# Minibinder edits against a Planctomycetota cyclic nucleotide-binding domain protein

The target is a cyclic nucleotide-binding domain-containing protein from a Planctomycetota bacterium.

Target sequence: MLDLDSLRQKMLFLGLSDGQLQQVASIARTRTFRQGETIVQREQLDDTLYVIERGSAELRVPDDEGSEQVVSVFEKGSYVDEGYAGDFFGEFSLVGLEAWSGSVISREKTVLLELKRDDLYELFSRDVDLQIGMILNIARVLSRRLRLRNRQT

Starting binder sequence: DDDDDDDILARLLRVVARLRELLVDIMARFRRGGNDSDFRRTIEMVERVMGILDDILDEARKRFGKG

Nothing was tested at the bench, so all structures and effects on binding are computed predictions.

Mutant 1. The binder edits L23V, in helix 1, and L53A, in helix 2, shortened two leucines. Their contacts were unknown because the starting design could not be placed reliably on the target. The calculation disfavored the pair. The mutant's position was equally uncertain, so no contact explained the result.

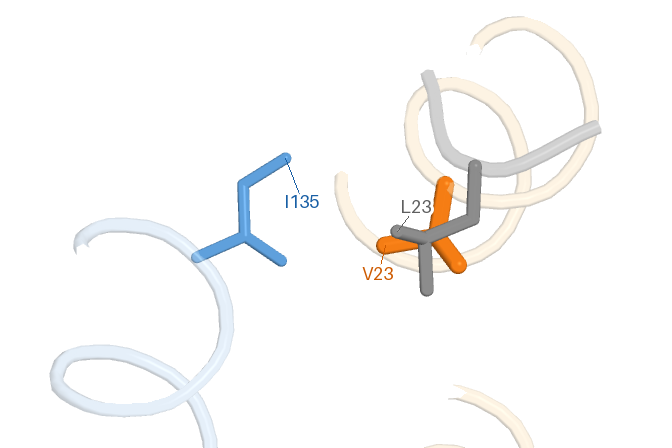
Binder edit L23V near target I135, with the old side chain in gray, the new one in orange and target residues in blue. The close-ups each come from a single predicted structure, whose polar contacts are dashed; the text follows the consensus of the predictions, so the two can differ.

Mutant 2. L22F and I26V enlarged one hydrophobic side chain and trimmed another in helix 1 of the starting design, where neither had known partners. The modelled interaction got weaker. No dependable binding mode emerged to show why.

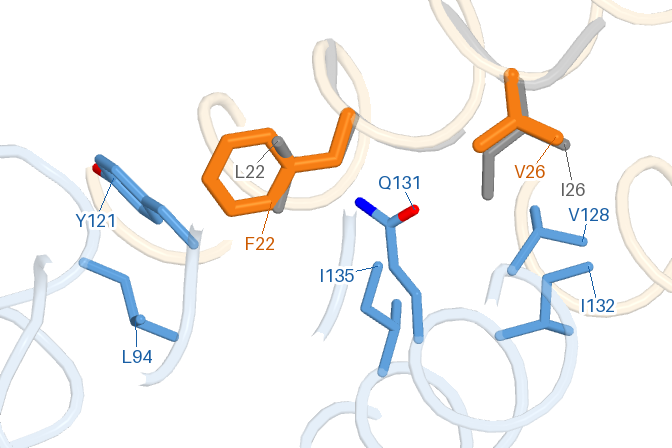
L22F and I26V with target L94, Y121, V128, Q131, I132 and I135.

Mutant 3. I52Q and A60E made two nonpolar positions in helix 2 polar, again with no established contacts to go on. These edits were expected to reduce affinity. The binder's placement remained unresolved, and the starting design stayed the current lead.

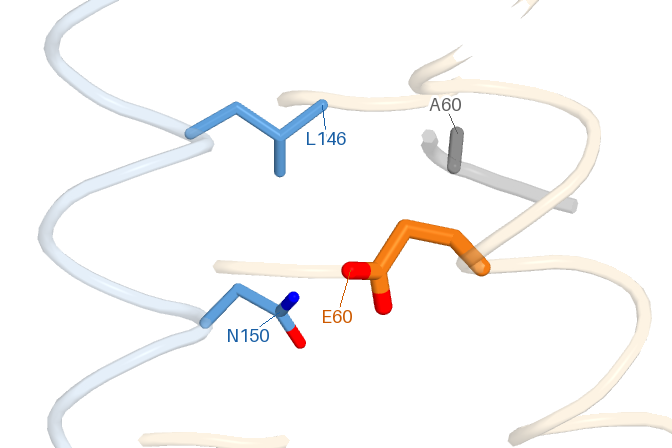
A60E with target L146 and N150.

Mutant 4. R14K in helix 1 and T42S in helix 2 were conservative edits at positions whose partners were still undefined. The modelled interface improved, and this mutant became the current lead. The binder now had a credible position, with K14 against target F92 and S42 hydrogen-bonded to target D129. A serine hydroxyl suits a carboxylate partner, but the contribution of each edit could not be separated.

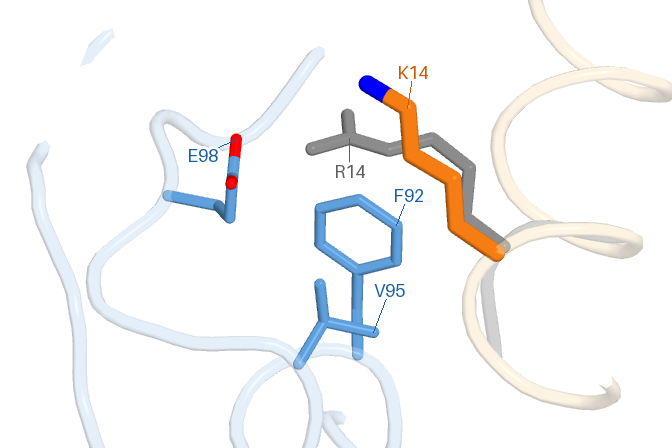
R14K with target F92, V95 and E98.

Mutant 5. I26S replaced a helix 1 residue that lay against target V128, Q131 and I132, while R63Q replaced a helix 2 residue resting on target N150. The combination was computed to be unfavorable. The binder no longer had a well-defined position, plausibly because serine was too small and polar to cover the target's valine and isoleucine.

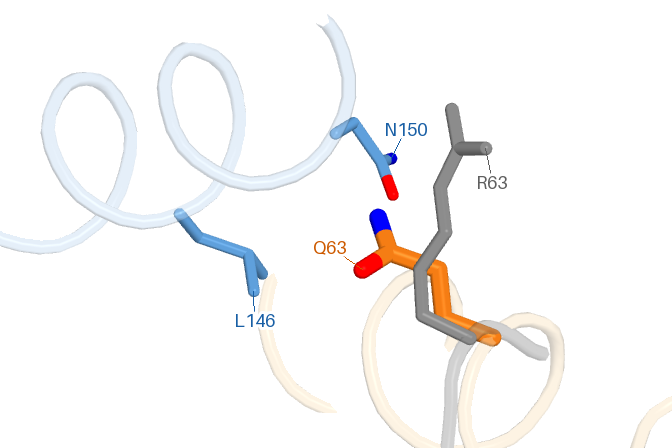
R63Q with target L146 and N150.

Mutant 6. R63Q, at the contact with target N150, was next paired with V46Y, at a helix 2 position touching target I132. The modelled interface deteriorated. The placement again became unreliable. Tyrosine may have been too bulky for the valine's space, although the shared R63Q edit could have contributed to both this result and the previous one.

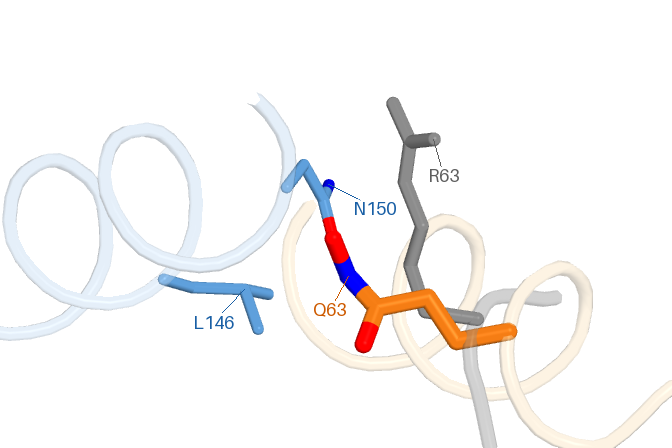
R63Q shown beside target L146 and N150.

Mutant 7. L19S and L23V changed successive turns of helix 1. Both leucines had contacted target I135, and L19 also reached target I138. The calculation strongly disfavored this mutant. No convincing complex remained, probably because the two edits together stripped much of the nonpolar cover from I135.

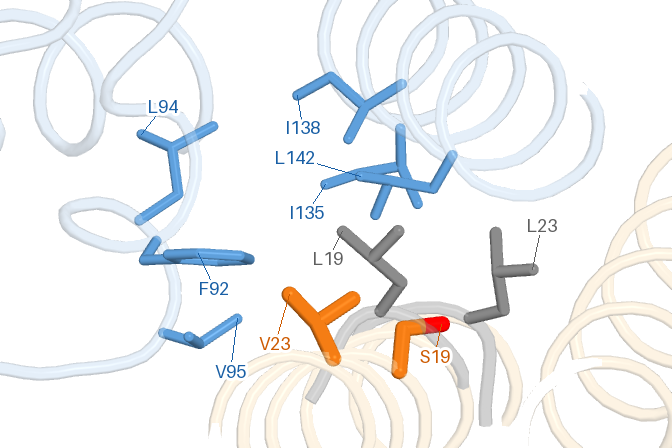
L19S and L23V with target F92, L94, V95, I135, I138 and L142.

Mutant 8. V15L lengthened a helix 1 side chain nestled among target E91, F92, V95 and L142, and L22I reshaped one touching target Y121 and I135. The pair was expected to enhance affinity and was carried forward. L15 kept all four partners, while I22 kept only I135. Binder L12 gained target L142 and binder L19 gained target V95. Binder R18 moved its backbone hydrogen bond from target L94 to V95 and escaped the like charge of target R117, though binder K14 lost target F92. The larger L15 may have filled its site better and reseated the helix, but it was not tested alone.

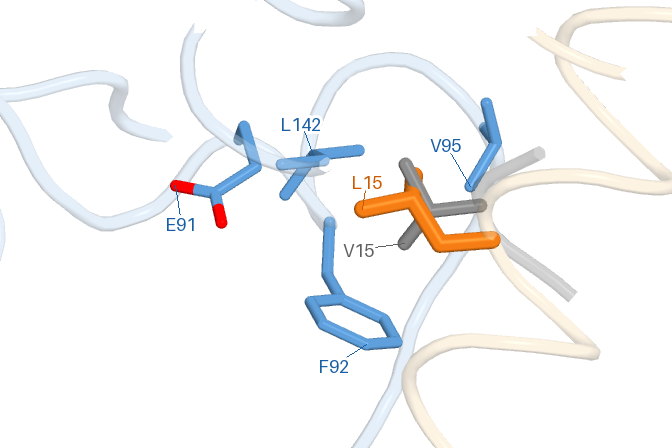
V15L with target E91, F92, V95 and L142.

Mutant 9. D1N neutralized the binder's first side chain, which only grazed target D64, and I22S removed a hydrophobic group from target I135. The modelled interaction became weaker. N1 formed a hydrogen bond to D64, but S22 hardly reached target Q131 and I135, and binder L19 lost target V95. A hydrogen bond at the chain's end apparently did not repay the lost packing.

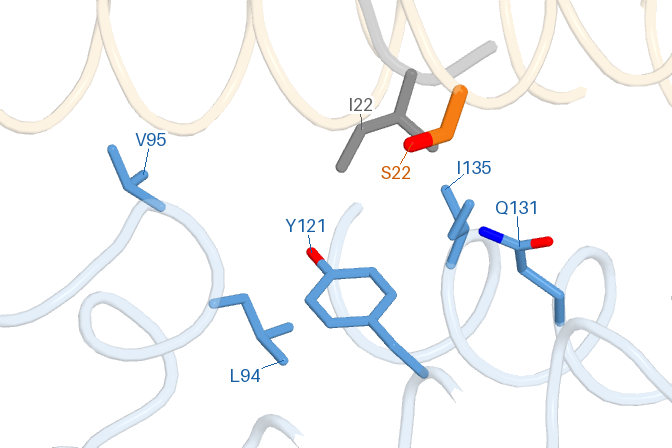
I22S with target L94, V95, Y121, Q131 and I135.

Mutant 10. In helix 1, D5N removed the charge from a salt bridge with target R149, and L23E put an acid in place of a leucine lying on target I135. A large reduction in affinity was expected. The binder could no longer be placed with confidence. Burying a carboxylate against isoleucine was probably costly, and asparagine could not replace the ion pair.

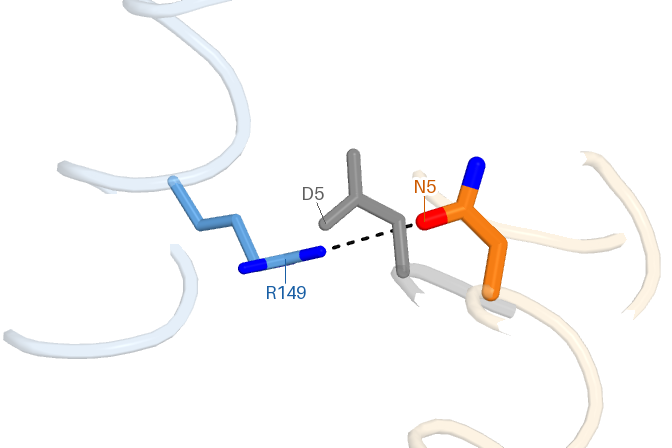
D5N with target R149.

Mutant 11. I8K and L23R introduced positive charges into helix 1, where I8 had leaned on target R149 and L23 on target I135. The modelled interface deteriorated sharply. With no trustworthy complex to inspect, the likely causes were repulsion between K8 and R149 and, once more, a charge facing I135.

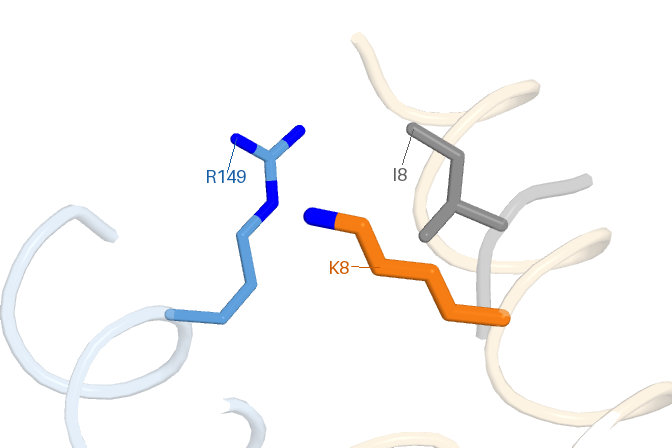
I8K with target R149.

Mutant 12. L9D altered a helix 1 leucine that just brushed target L146, and L53Y altered a helix 2 leucine seated on target A139. This pair was computed to be highly unfavorable. The defined binding mode disappeared. Tyrosine may have crowded the close approach to A139, and aspartate was a poor chemical match for L146.

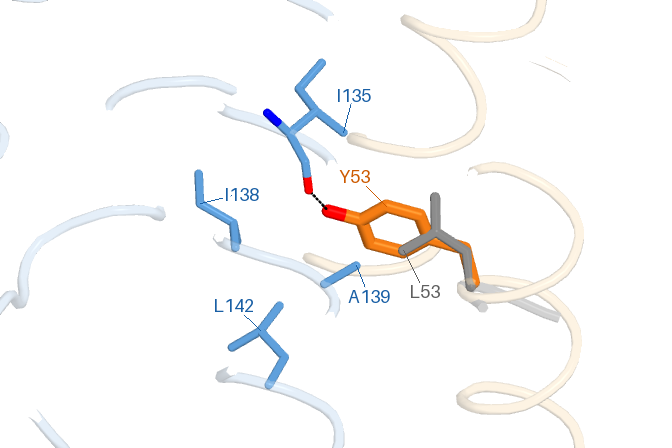
L53Y with target I135, I138, A139 and L142.

Mutant 13. D4I and R11K both fell early in helix 1. D4 had made only glancing contact with target P62 and D63, whereas R11 touched target F92, formed a salt bridge with target E98 and hydrogen-bonded to the backbone of target A99. The modelled interaction got much stronger, making this the current lead. I4 settled against target V61, D63 and Q69. K11 contacted target F92 and S101 but lacked both of arginine's polar links, and binder I22 lost target I135. Replacing an acid near D63 with a hydrophobic group that covered the target's strands seemed the likelier benefit, though neither edit was isolated.

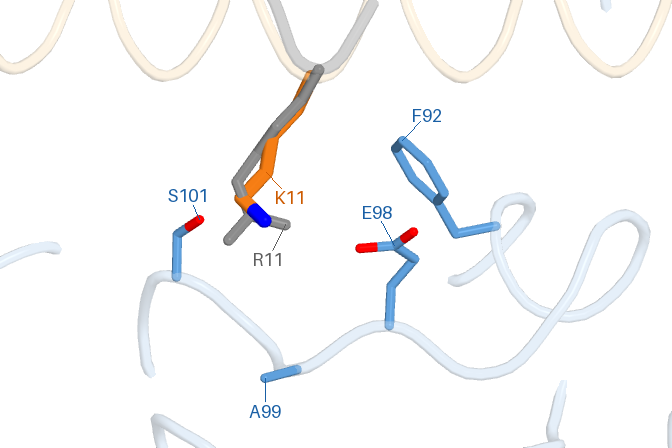
R11K with target F92, E98, A99 and S101.

Mutant 14. V46A and I52E edited helix 2 at its contacts with target I132 and A139, respectively. The calculation disfavored them. E52 reached target L136 and made a salt bridge with target R140, but A46 scarcely met I132. Binder F30 also lost I132, and binder L12 lost target L146. The new ion pair seemingly could not offset the thinner hydrophobic contact.

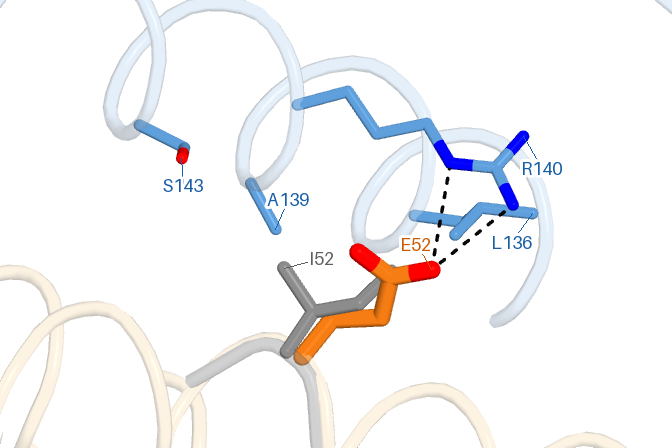
I52E with target L136, A139, R140 and S143.

Mutant 15. M45L and I56Y changed helix 2 residues that had rested on target I132 and on target L142 and S143, respectively. The pair was expected to reduce affinity substantially. Both positions kept their partners and Y56 added target L146, but binder L12 lost both L142 and L146. The tyrosine ring may have displaced L12 from a site it filled better.

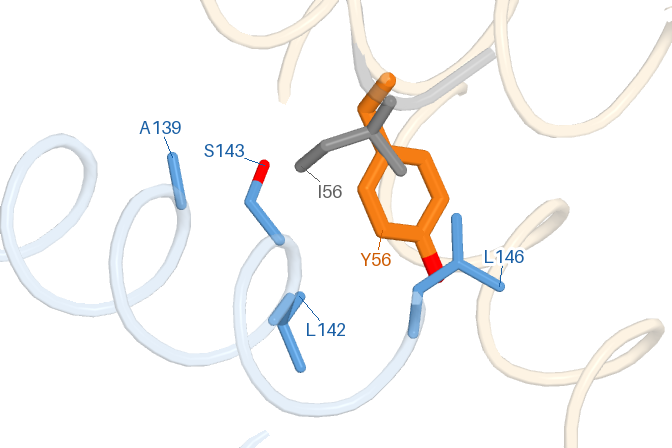
I56Y with target A139, L142, S143 and L146.

Mutant 16. L12I moved the branch point of the helix 1 leucine touching target L142 and L146, and M45F placed a ring at the helix 2 contact with target I132. The modelled interaction became far weaker. I12 lost both leucines and only skimmed target F92. F45 added target L136 and binder I22 regained target I135, but binder S42 lost its bond to target D129 and binder K11 left target S101. As in mutant 15, both position 12 packing and the methionine were lost, so either could have been responsible.

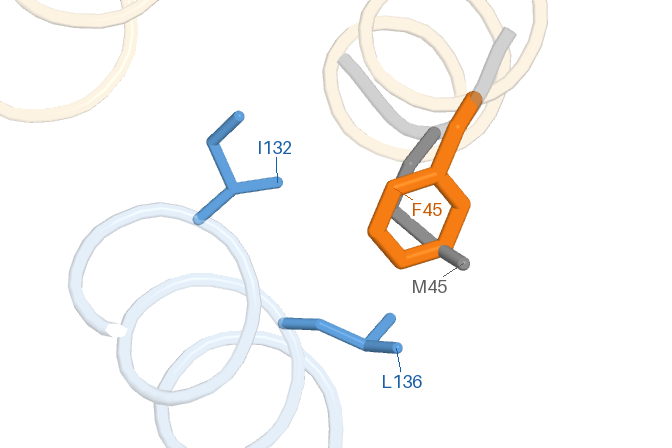
M45F with target I132 and L136.

Mutant 17. I4L and I26L exchanged two helix 1 isoleucines for leucines. I4 had touched target V61, D63 and Q69, and I26 had touched target V128, Q131 and I132. The exchange was computed to be unfavorable. L4 contacted only target V61 and V71, apparently taking V71 from binder I8, and L26 lost Q131. Binder K11 traded target S101 for a bond to the target's A99 backbone, and binder E59 gained target N150. Side-chain shape probably mattered here, since hydrophobicity hardly changed.

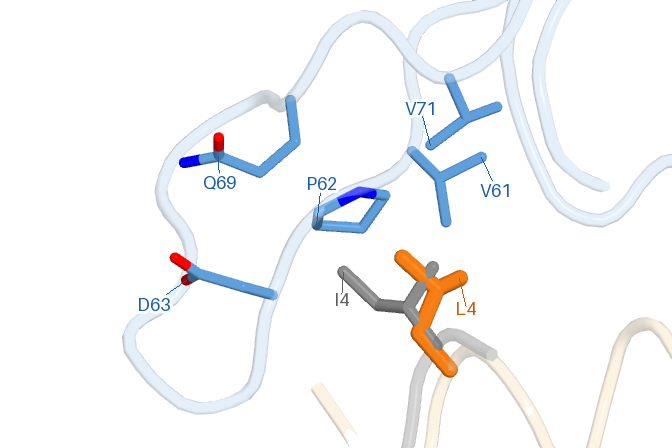
I4L with target V61, P62, D63, Q69 and V71.

Mutant 18. In helix 2, D38A changed a residue with no lasting target contact. R63I replaced an arginine that hydrogen-bonded to target N150, T153 and the R149 backbone and also lay against T153. Predicted affinity was essentially unchanged, and the current lead was kept. A38 stayed clear of the target, I63 rested on target L146 and N150, and binder K11 lost target S101. Nonpolar contact may have substituted for hydrogen bonds at this edge of the interface.

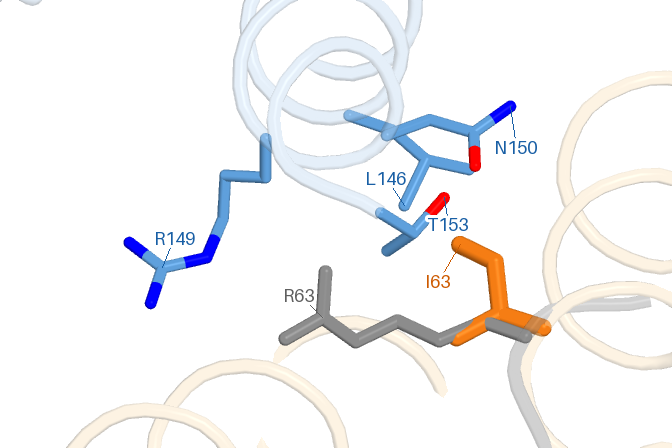
R63I with target L146, R149, N150 and T153.

Mutant 19. R18K edited the helix 1 residue lying on target V95, and V49A shortened a helix 2 residue touching target I135 and L136. The modelled interface was about as good as before, and the edits were not retained. K18 kept V95, while A49 kept only L136. Binder I22 picked up I135, binder R48 reached L136 and binder K11 bonded to the target's A99 backbone, while binder I8 lost target R149. These shifts may have compensated for the smaller alanine.

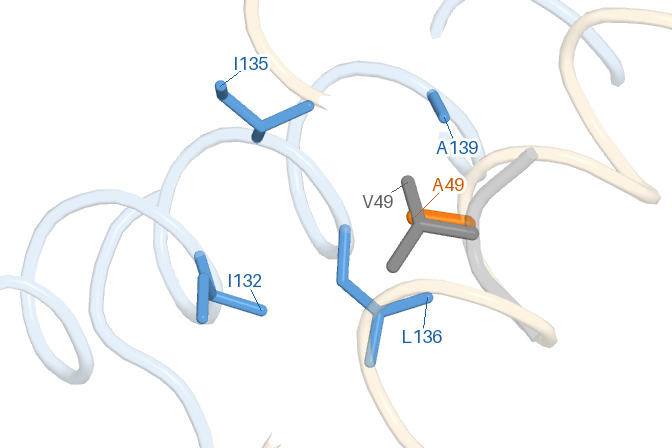
V49A with target I132, I135, L136 and A139.

The best design overall was mutant 13, which carried D4I, R11K, R14K, V15L, L22I and T42S. The calculation strongly favored it over the starting design and placed it confidently on the target.

Final binder sequence: DDDIDDDILAKLLKLVARLREILVDIMARFRRGGNDSDFRRSIEMVERVMGILDDILDEARKRFGKG

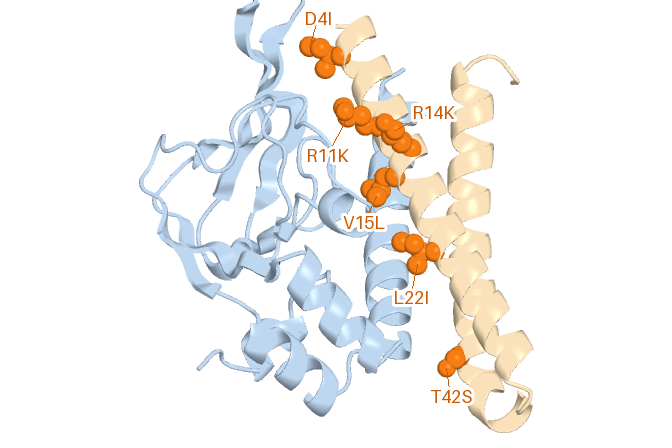
The final complex, with the target in pale blue, the binder in pale orange and side chains that differ from the start as orange spheres.

Although edits were only compared in pairs, the predictions favor closely fitted hydrophobic side chains along the target helix spanning V128 to L146. In binder helix 1, that means L12 on L142 and L146, L15 among F92, V95 and L142, L19 and L23 on I135, and I26 and F30 on V128 and I132. In binder helix 2, M45 and V46 cover I132, I52 and L53 cover A139, and I56 covers L142. An isoleucine at binder position 4 extends the packing to target V61 and Q69.

Around this core, the favored design pairs binder D5 with target R149, binder K14 with target E98 and binder S42 with target D129. Binder positions 18, 38, 49 and 63 appear more tolerant. The predictions argue against charges at binder positions 8 and 23, serine at 19, 22 or 26, tyrosine at 46, 53 or 56, and edits that pull L12 off its target leucines. They also disfavor trading core packing for an extra hydrogen bond or salt bridge.